Designing a helical minibinder against a bacterial tyrosine phosphatase

A tyrosine stood out at this site, set in a target loop with a phenylalanine just before it and an arginine and a lysine just after. The target was a protein-tyrosine-phosphatase from Eubacteriales, and the sequence used may be a single domain of it.

Target sequence: MKILIVCSSNTCRSPYAEFIFKRLVSESDILKKNIESVTSSAVFNQSRAMHPKTYALLLEEGFAKEELDAFKPDFILKDRKKFDEADVIIGMGYLQWFLLPFKYKKKYVNLSKAAIGKNINIPDPFYRKSMDFYKKTMDVIKTYLIVYAEKLEKEFSKKD

The starting design was a 79-residue minibinder that faced the target with two helices.

Starting binder: DELEEELKKIIISFQNAKQAAHKMVDELDEMIKKLGGSNKKERKRLEKMIEILENVSEELEKEQDRLMEDFPEYKEEKQ

Predicted complex (target, then binder):
């Protein structure tokens, strides 16, 4: 199963989500067997690098500097391969669905819908100076990813 | 449908406006870094400009979200 996580610019929310979900997969024997890849990209524009606040939070979460430094933002208009190959495209809200080309919409689910069965927009923390707001946004993402990982473990356990 | 395409153009325009505001914030932040610590009055002026742009970006996001609530898929999920 190939999972692609998207936000508008692939600098704040989706890089955080990619690293957190990769860790959740690596910590589960059943997810490791069934999840082929976890990647991220953008649906609106190309960014240069991971946002410094996301970088700082991931360092606090214990990710190695070297793996964070290796991250390069991506964008659908530069490389569609991740979108073509994805089995599931996970976005932050209705905006990512709306910006997504029509042919990929059938693979799309909001992270909140995947986790708790409801569509709740995860706001873009990029436009605010508050580190508290930024961290709360990422904590919501992490909480949803934990719930989603647990659901996938149950689903894959039934198949095994 | 034609209505959905026009709404998409408006949503894209809101996203472009947020990005333009962010580019201005980046430029102002670079100017603040170059000022150093001794120019408090000019630094406060630039910080005020950043605050205004951040507020504009927040209001644009709220209106973008409200506009998207009018789509049938979004309304269906809220019920």
């Amino acid at each position: 199963m190939k999972i692609l996580i998207v936000c508008s610019s692939n600098t704040c929310r989706s890089p955080y989500a990619e690293f957190i979900f990769k860790r959740l997969v690596s910590e589960s024997d059943i997810l490791k067997k069934n999840i082929e890849s976890v990647t991220s990209s953008a649906v609106f524009n190309q960014s240069r690098a991971m946002h410094p606040k996301t970088y700082a939070l991931l360092l606090e979460e214990g990710f190695a500097k070297e793996e964070l430094d290796a991250f390069k933002p991506d964008f659908i208009l530069k490389d569609r391969k991740k979108f073509d190959e994805a089995d599931v495209i996970i976005g932050m809200g209705y905006l990512q669905w709306f910006l997504l080309p029509f042919k990929y919409k059938k693979k799309y689910v909001n992270l909140s819908k995947a986790a708790i069965g409801k569509n709740i927009n995860i706001p873009d923390p990029f436009y605010r100076k508050s580190m508290d707001f930024y961290k709360k946004t990422m904590d919501v993402i992490k909480t949803y990813l934990i719930v989603y990982a647990e659901k996938l473990e149950k689903e894959f356990s039934k198949k095994d | 449908d034609e209505l959905e395409e026009e709404l998409k153009k408006i949503i894209i325009s809101f996203q472009n406006a947020k990005q333009a505001a962010h580019k201005m914030v980046d430029e102002l932040d670079e100017m603040i870094k170059k000022l150093g610590g001794s120019n408090k009055k000019e630094r406060k002026r630039l910080e005020k400009m950043i605050e205004i742009l951040e507020n504009v970006s927040e209001e644009l996001e709220k209106e973008q979200d409200r506009l998207m609530e009018d789509f049938p898929e979004y309304k269906e999920e809220k019920q």

That tyrosine was the target's Tyr127, and both binder helices touched it. They also reached a hydrophobic, helical patch on the target, made of Tyr94, Leu95, Trp97 and Phe98. All structures and effects on binding were computed, and none was measured. Each mutant was compared with the parent sequence, meaning the best design up to that point.

The first mutant combined I11Y and Q19M, and was predicted to weaken binding. In binder helix 1, Ile11 had rested on the target's Phe98 and Gln19 on its Phe44. The mutant could not be placed reliably, so the cause remained unclear.

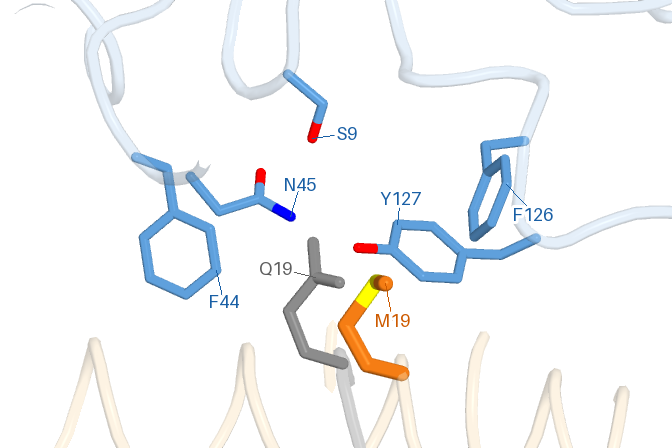
Q19M near the target's Phe44 and Tyr127, with the old side chain gray, the new one orange and target residues blue. Throughout, dashed lines are the polar contacts of just the one model drawn; the description keeps to bonds found in a majority of the models.

Predicted binding was also reduced by H22E with Y74V. The binder's His22 had lain against target Phe126 and Tyr127, and its Tyr74 against target Tyr94. Losing either ring may have mattered, but no dependable model of the new complex emerged.

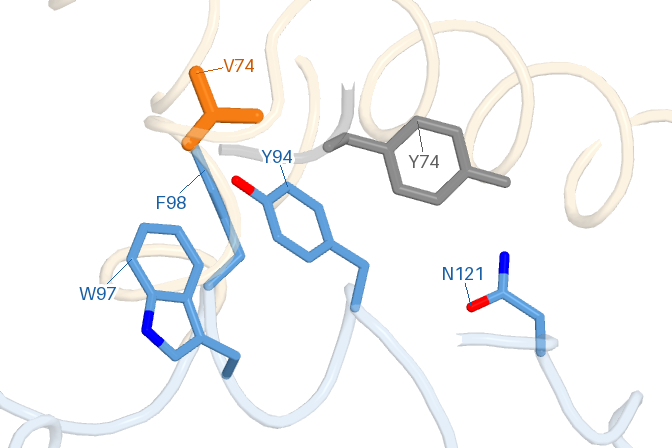
Y74V, laid onto the parent's pose, with target Tyr94, Trp97 and Phe98.

H22F alone left predicted binding essentially unchanged. The new ring kept target Phe126 and Tyr127 and also reached Arg128 and Lys129, while the binder's Glu54 lost its contact with Arg128. Touching more of the loop brought no net benefit.

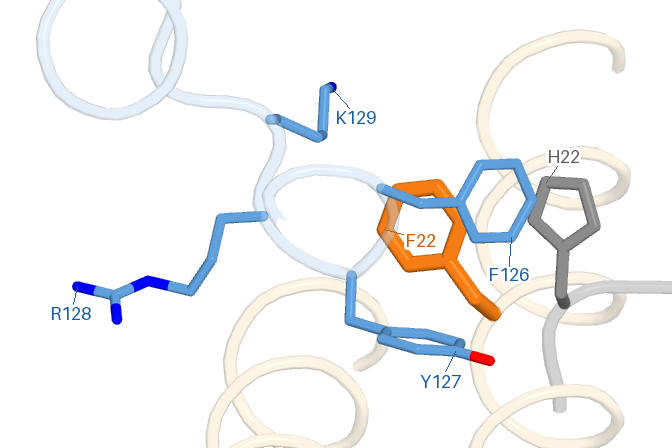
H22F beside target Phe126, Tyr127, Arg128 and Lys129.

Together, K18E and M68K were predicted to weaken binding. Binder Lys18 had leaned on target Tyr127, and Met68, in helix 2, on target Tyr94 and Leu95. Reversing one charge and adding another beside hydrophobic residues could each have been costly, though the mutant's position was too uncertain to tell.

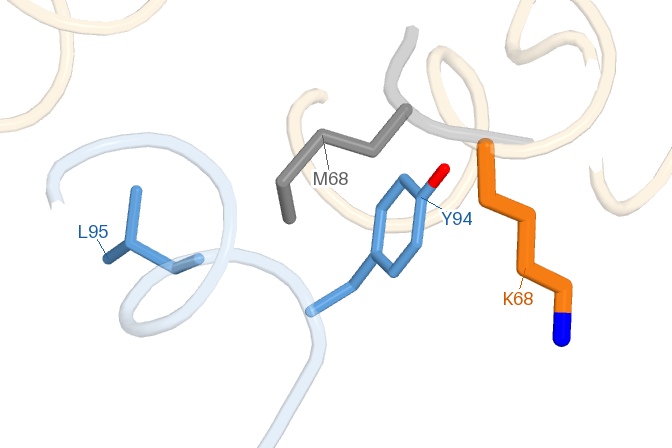
M68K, superimposed on the parent's pose, near target Tyr94 and Leu95.

With Q19I and E73Y, predicted binding stayed about the same. Binder Ile19 still met target Phe44, and Tyr73 kept target Trp97 while adding Tyr94 and a hydrogen bond to Asn110. Elsewhere, binder Glu54 and Ser57 lost contact with target Arg128 and Tyr127, respectively, perhaps cancelling the gains. The starting design remained the parent sequence.

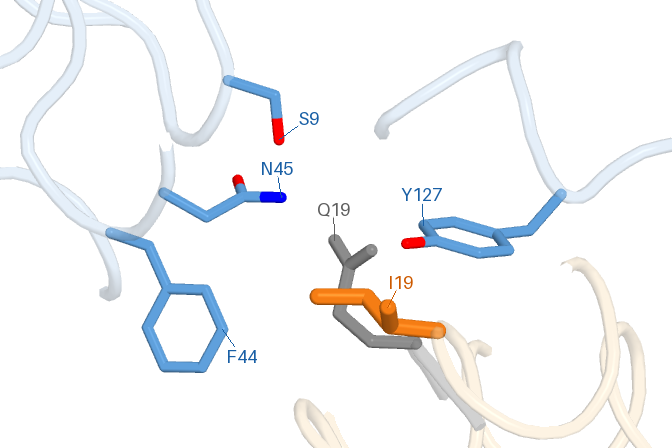
Q19I with target Phe44, Asn45 and Tyr127.

The pair E58I and P72F was predicted to strengthen binding. Binder Ile58 gave up the glutamate's salt bridge with target Arg128 but still lay against that residue. Binder Pro72 had made no steady contact, whereas Phe72 met target Tyr94 and Trp97. The binder's Leu7 also gained target Phe98, and its Phe71 gained Trp97. Fuller coverage of the aromatic patch was a plausible explanation, although neither change was tested alone. Both entered the parent sequence.

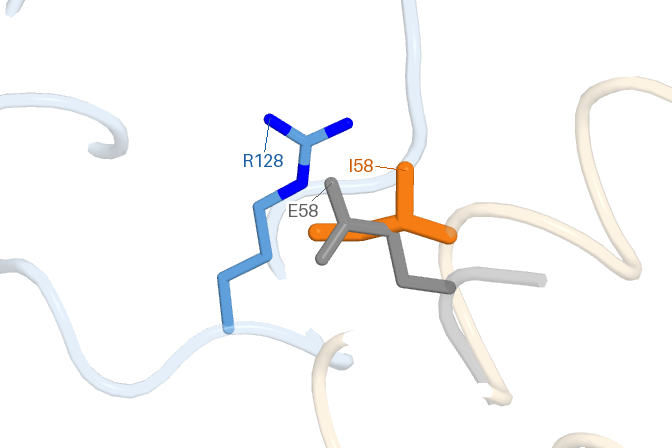
E58I next to target Arg128.

E54K with E61H sharply reduced predicted binding. Both binder glutamates had hydrogen-bonded to the target's backbone, Glu54 at Lys129 and Glu61 at Asp124, and Glu61 had also touched target Pro123. A carboxylate is a good partner for a backbone NH, and a lysine might also have been repelled by this basic loop, but there was no trustworthy structure to check.

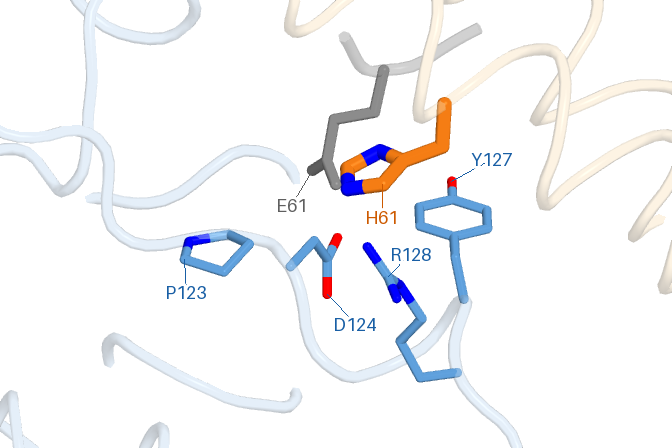
E61H among target Pro123, Asp124, Tyr127 and Arg128.

L7R made no appreciable difference to predicted binding and was not kept. The arginine only grazed target Phe98, where the leucine had rested. Possible compensation came from helix 2, where Phe72 and Glu76 reached target Asn119 and Lys75 settled against target Trp97.

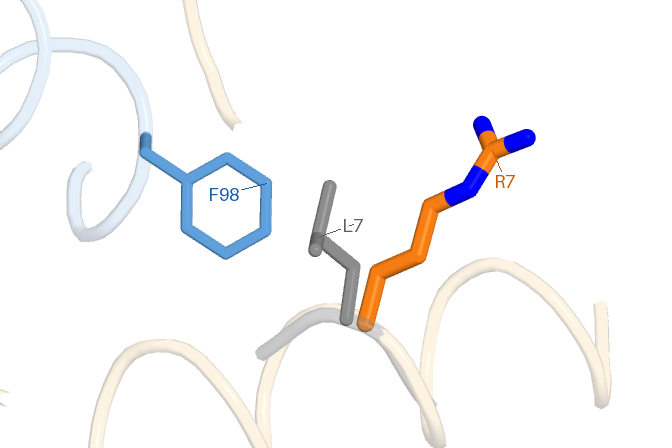
L7R beside target Phe98.

The single change S57E was predicted to weaken binding. The small binder serine had fitted against target Tyr127, which the glutamate scarcely reached. Binder Glu61 gained a salt bridge to target Arg128 but left Pro123, while binder Glu54 lost its backbone hydrogen bond and Leu7 its hold on target Phe98. A longer, charged side chain seemed to unsettle the fit.

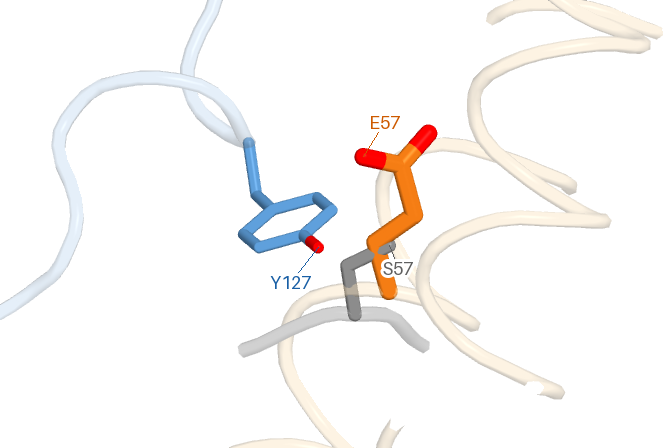
S57E beside target Tyr127.

Predicted binding was reduced in the K18A mutant. Alanine still touched target Tyr127, and new contacts appeared, including hydrogen bonds from binder Gln19 to target Asn45 and from binder His22 to the backbone of target Phe126. Binder Met68, however, lost target Leu95. Lysine's long chain may have covered the tyrosine ring better than a methyl group could.

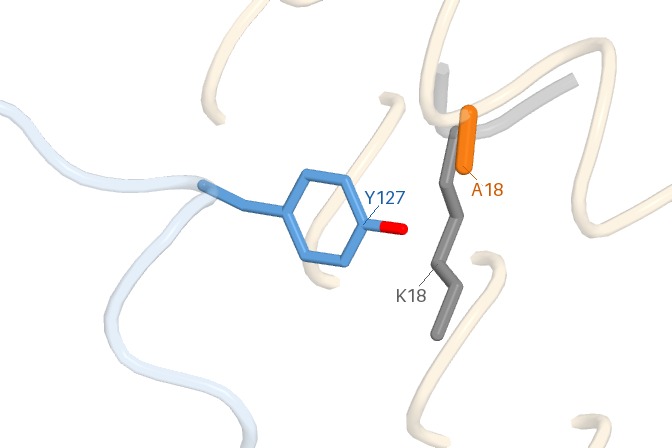
K18A next to target Tyr127.

Combining E61G and F72R was predicted to weaken binding. This removed both the binder side chain that bonded to the backbone of target Asp124 and the ring that lay on target Tyr94 and Trp97. Glycine also tends to destabilize helices. Without a reliable placement, these possible causes could not be separated.

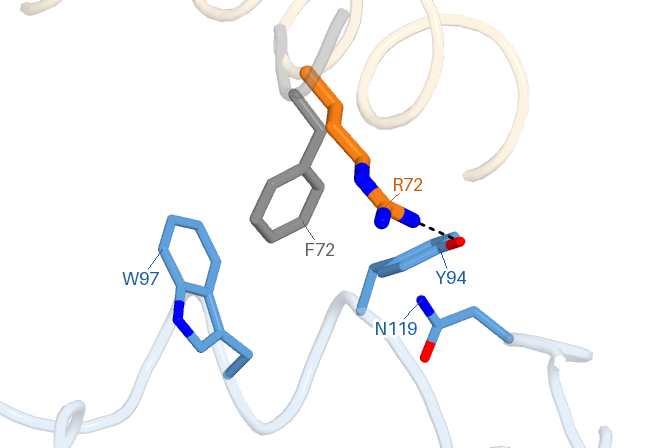
F72R with target Tyr94, Trp97 and Asn119.

K18A returned alongside D29V, and predicted binding was again reduced. Binder Ala18 remained on target Tyr127, while Val29 only brushed target Lys129, with which the aspartate had formed a salt bridge. Because K18A had been unfavorable alone, the value of that bridge stayed unresolved.

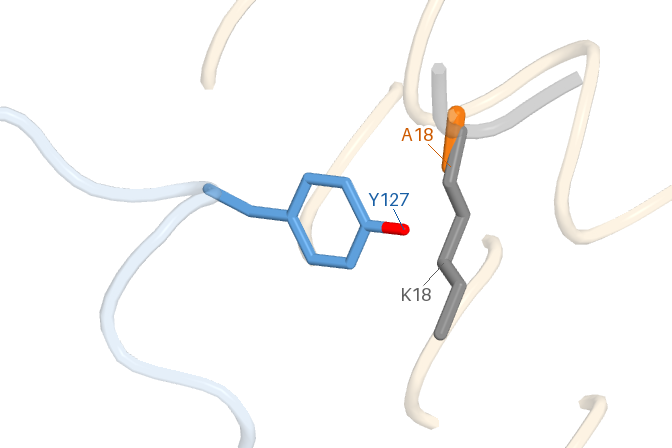
K18A in the double mutant, with target Tyr127.

E61R and K75M were predicted to weaken binding greatly. Binder Lys75 had made only glancing contact with target Trp97, whereas Glu61 had engaged target Pro123 and the Asp124 backbone. That made the charge reversal, near target Arg128, the likelier cause, though the new contacts could not be modelled with confidence.

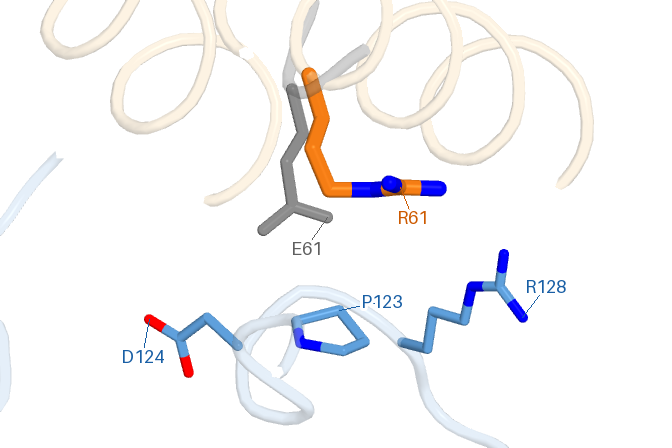
E61R near target Pro123, Asp124 and Arg128.

For E61L with F71Q, predicted binding was likewise much reduced. Leucine's side chain could not hydrogen-bond to target Asp124, and glutamine replaced a binder ring that had met target Trp97 and Phe98. The complex was again poorly defined. Every mutant lacking binder Glu61 had fared worse, but always with a second change present.

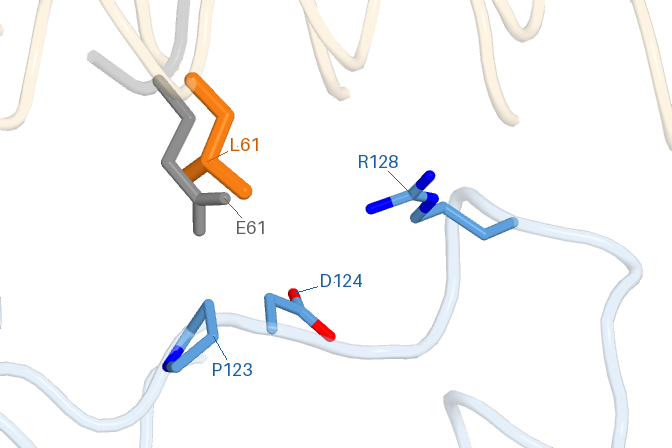
E61L near target Pro123, Asp124 and Arg128.

H22M paired with E69Y was predicted to weaken binding. Both binder positions kept their target partners, Phe126 and Tyr127 for Met22 and Tyr94 for Tyr69. Binder Ser57 even gained a hydrogen bond to the Tyr127 backbone, and binder Glu61 a salt bridge to target Arg128. The contacts did not explain this result.

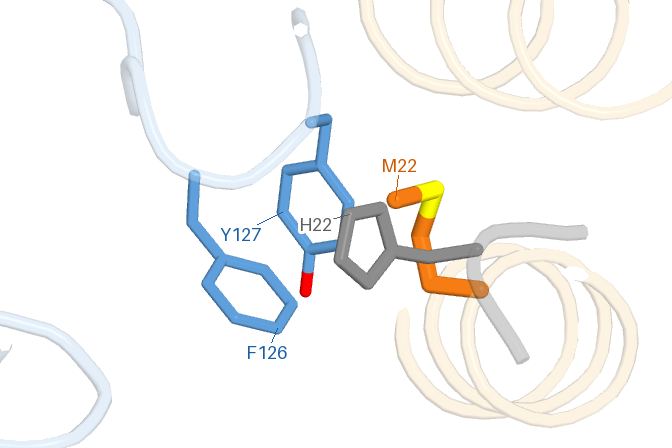
H22M beside target Phe126 and Tyr127.

With H22Q alone, predicted binding was improved. Glutamine lay against target Phe126 and Tyr127 as histidine had, and binder Ile12 picked up target Leu99. Since phenylalanine had been neutral here, and glutamate and methionine had appeared only in unfavorable pairs, an uncharged polar side chain may have suited the spot, though the contacts gave no clear reason. H22Q was carried forward.

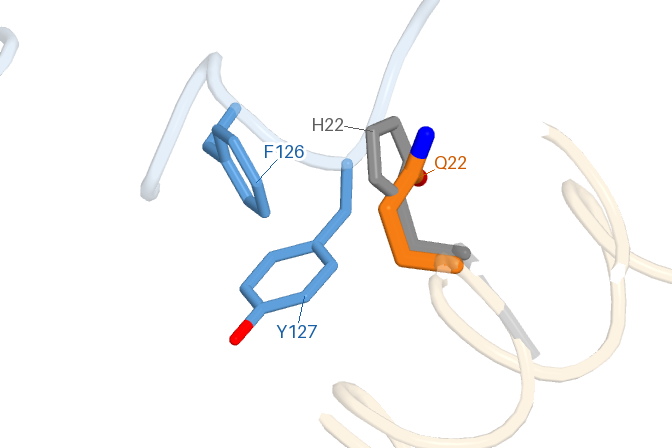
H22Q beside target Phe126 and Tyr127.

The changes K8R and A17Q were predicted to strengthen binding. Binder Lys8 had only skimmed target Phe98 and Leu99, but Arg8 settled on Phe98, while position 17 made no steady contact before or after. Binder Ile12 and Gln64 lost target Leu99 and Leu95, respectively. Arginine's flat guanidinium group may have suited the aromatic ring, although an indirect effect of A17Q remained possible. Both joined the parent sequence.

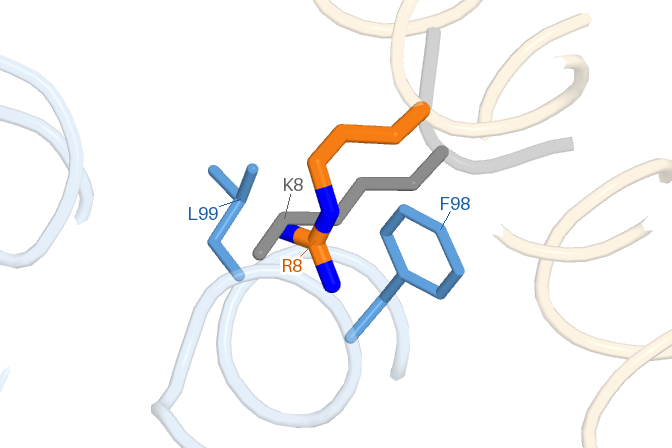
K8R with target Phe98 and Leu99.

Q19L with M68S also improved predicted binding. Binder Leu19 kept target Tyr127 but gave up Phe44, and Ser68 kept target Tyr94 but gave up Phe98. Binder Gln64 regained target Leu95, while Glu61 slipped off target Pro123. These shifts, mostly losses, offered no clear explanation. Both changes were retained.

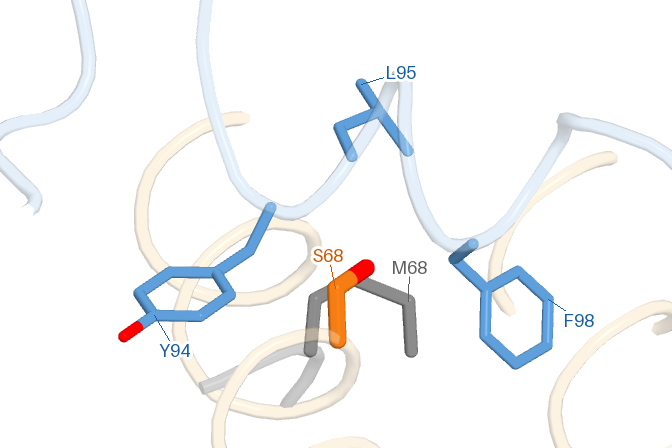
M68S among target Tyr94, Leu95 and Phe98.

After E6A and Q15E, predicted binding was about unchanged. Binder position 6 had no steady target contact in either form. Binder Glu15 preserved the glutamine's contact with target Phe44 and its hydrogen bond to Tyr127, but brought a negative charge near target Asp124. Binder Glu61 recovered target Pro123, and Glu54 lost target Arg128. The parent sequence stood.

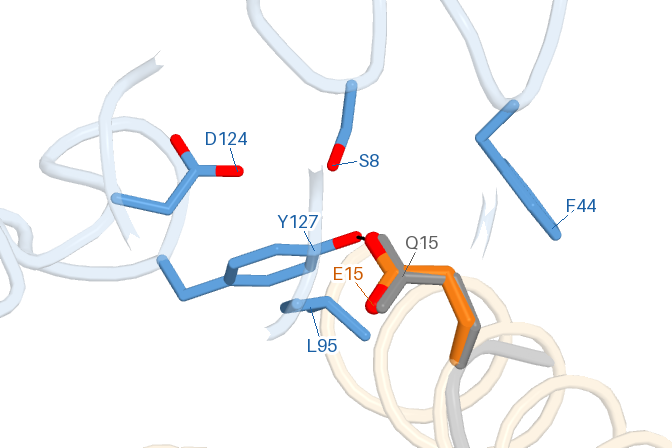
Q15E with target Phe44, Asp124 and Tyr127.

The best design overall therefore carried K8R, A17Q, Q19L, H22Q, E58I, M68S and P72F. Its predicted binding was greatly improved over the start, and its interface was modelled with confidence.

Final binder: DELEEELRKIIISFQNQKLAAQKMVDELDEMIKKLGGSNKKERKRLEKMIEILENVSIELEKEQDRLSEDFFEYKEEKQ

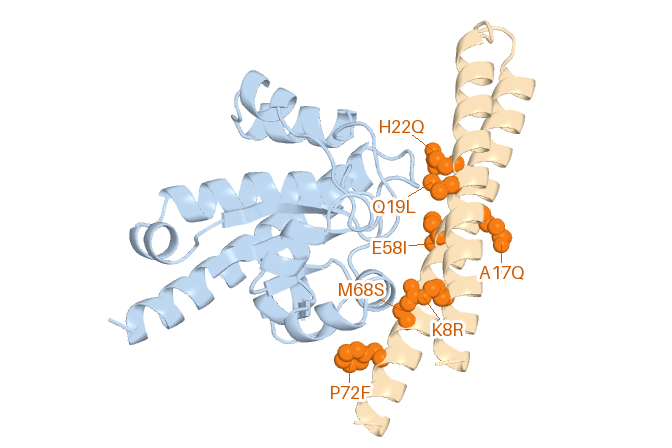
The final complex, with the target pale blue, the binder pale orange and side chains that differ from the start as orange spheres.

The predictions favored a binder that held two neighboring surfaces. On the target's aromatic patch, they favored hydrophobic or flat side chains: binder Leu7, Arg8 and Ile11 against Phe98, binder Phe71 against Trp97 and Phe98, and binder Phe72 against Tyr94 and Trp97. Position 7 tolerated arginine, and a small serine sufficed at 68, at least alongside Leu19.

Around the target's Tyr127, they favored a long lysine at binder position 18, a neutral glutamine at 22 and a small serine at 57, accompanied by Leu19 and a hydrogen bond from Gln15. Along the same loop, binder Glu54 and Glu61 bonded to the target's backbone, Asp29 paired with target Lys129, and Ile58 lay on target Arg128 without needing a salt bridge.

The clearest things to avoid, each tested alone, were alanine at binder position 18 and glutamate at 57. The largest predicted losses came from pairs that replaced Glu61, and pairs that removed Phe71 or Phe72 were unfavorable too, though these also lacked Glu61. Extra contacts were no guarantee of improvement. What the predictions favored was covering the target's aromatic rings while keeping acidic side chains on the backbone of its loop.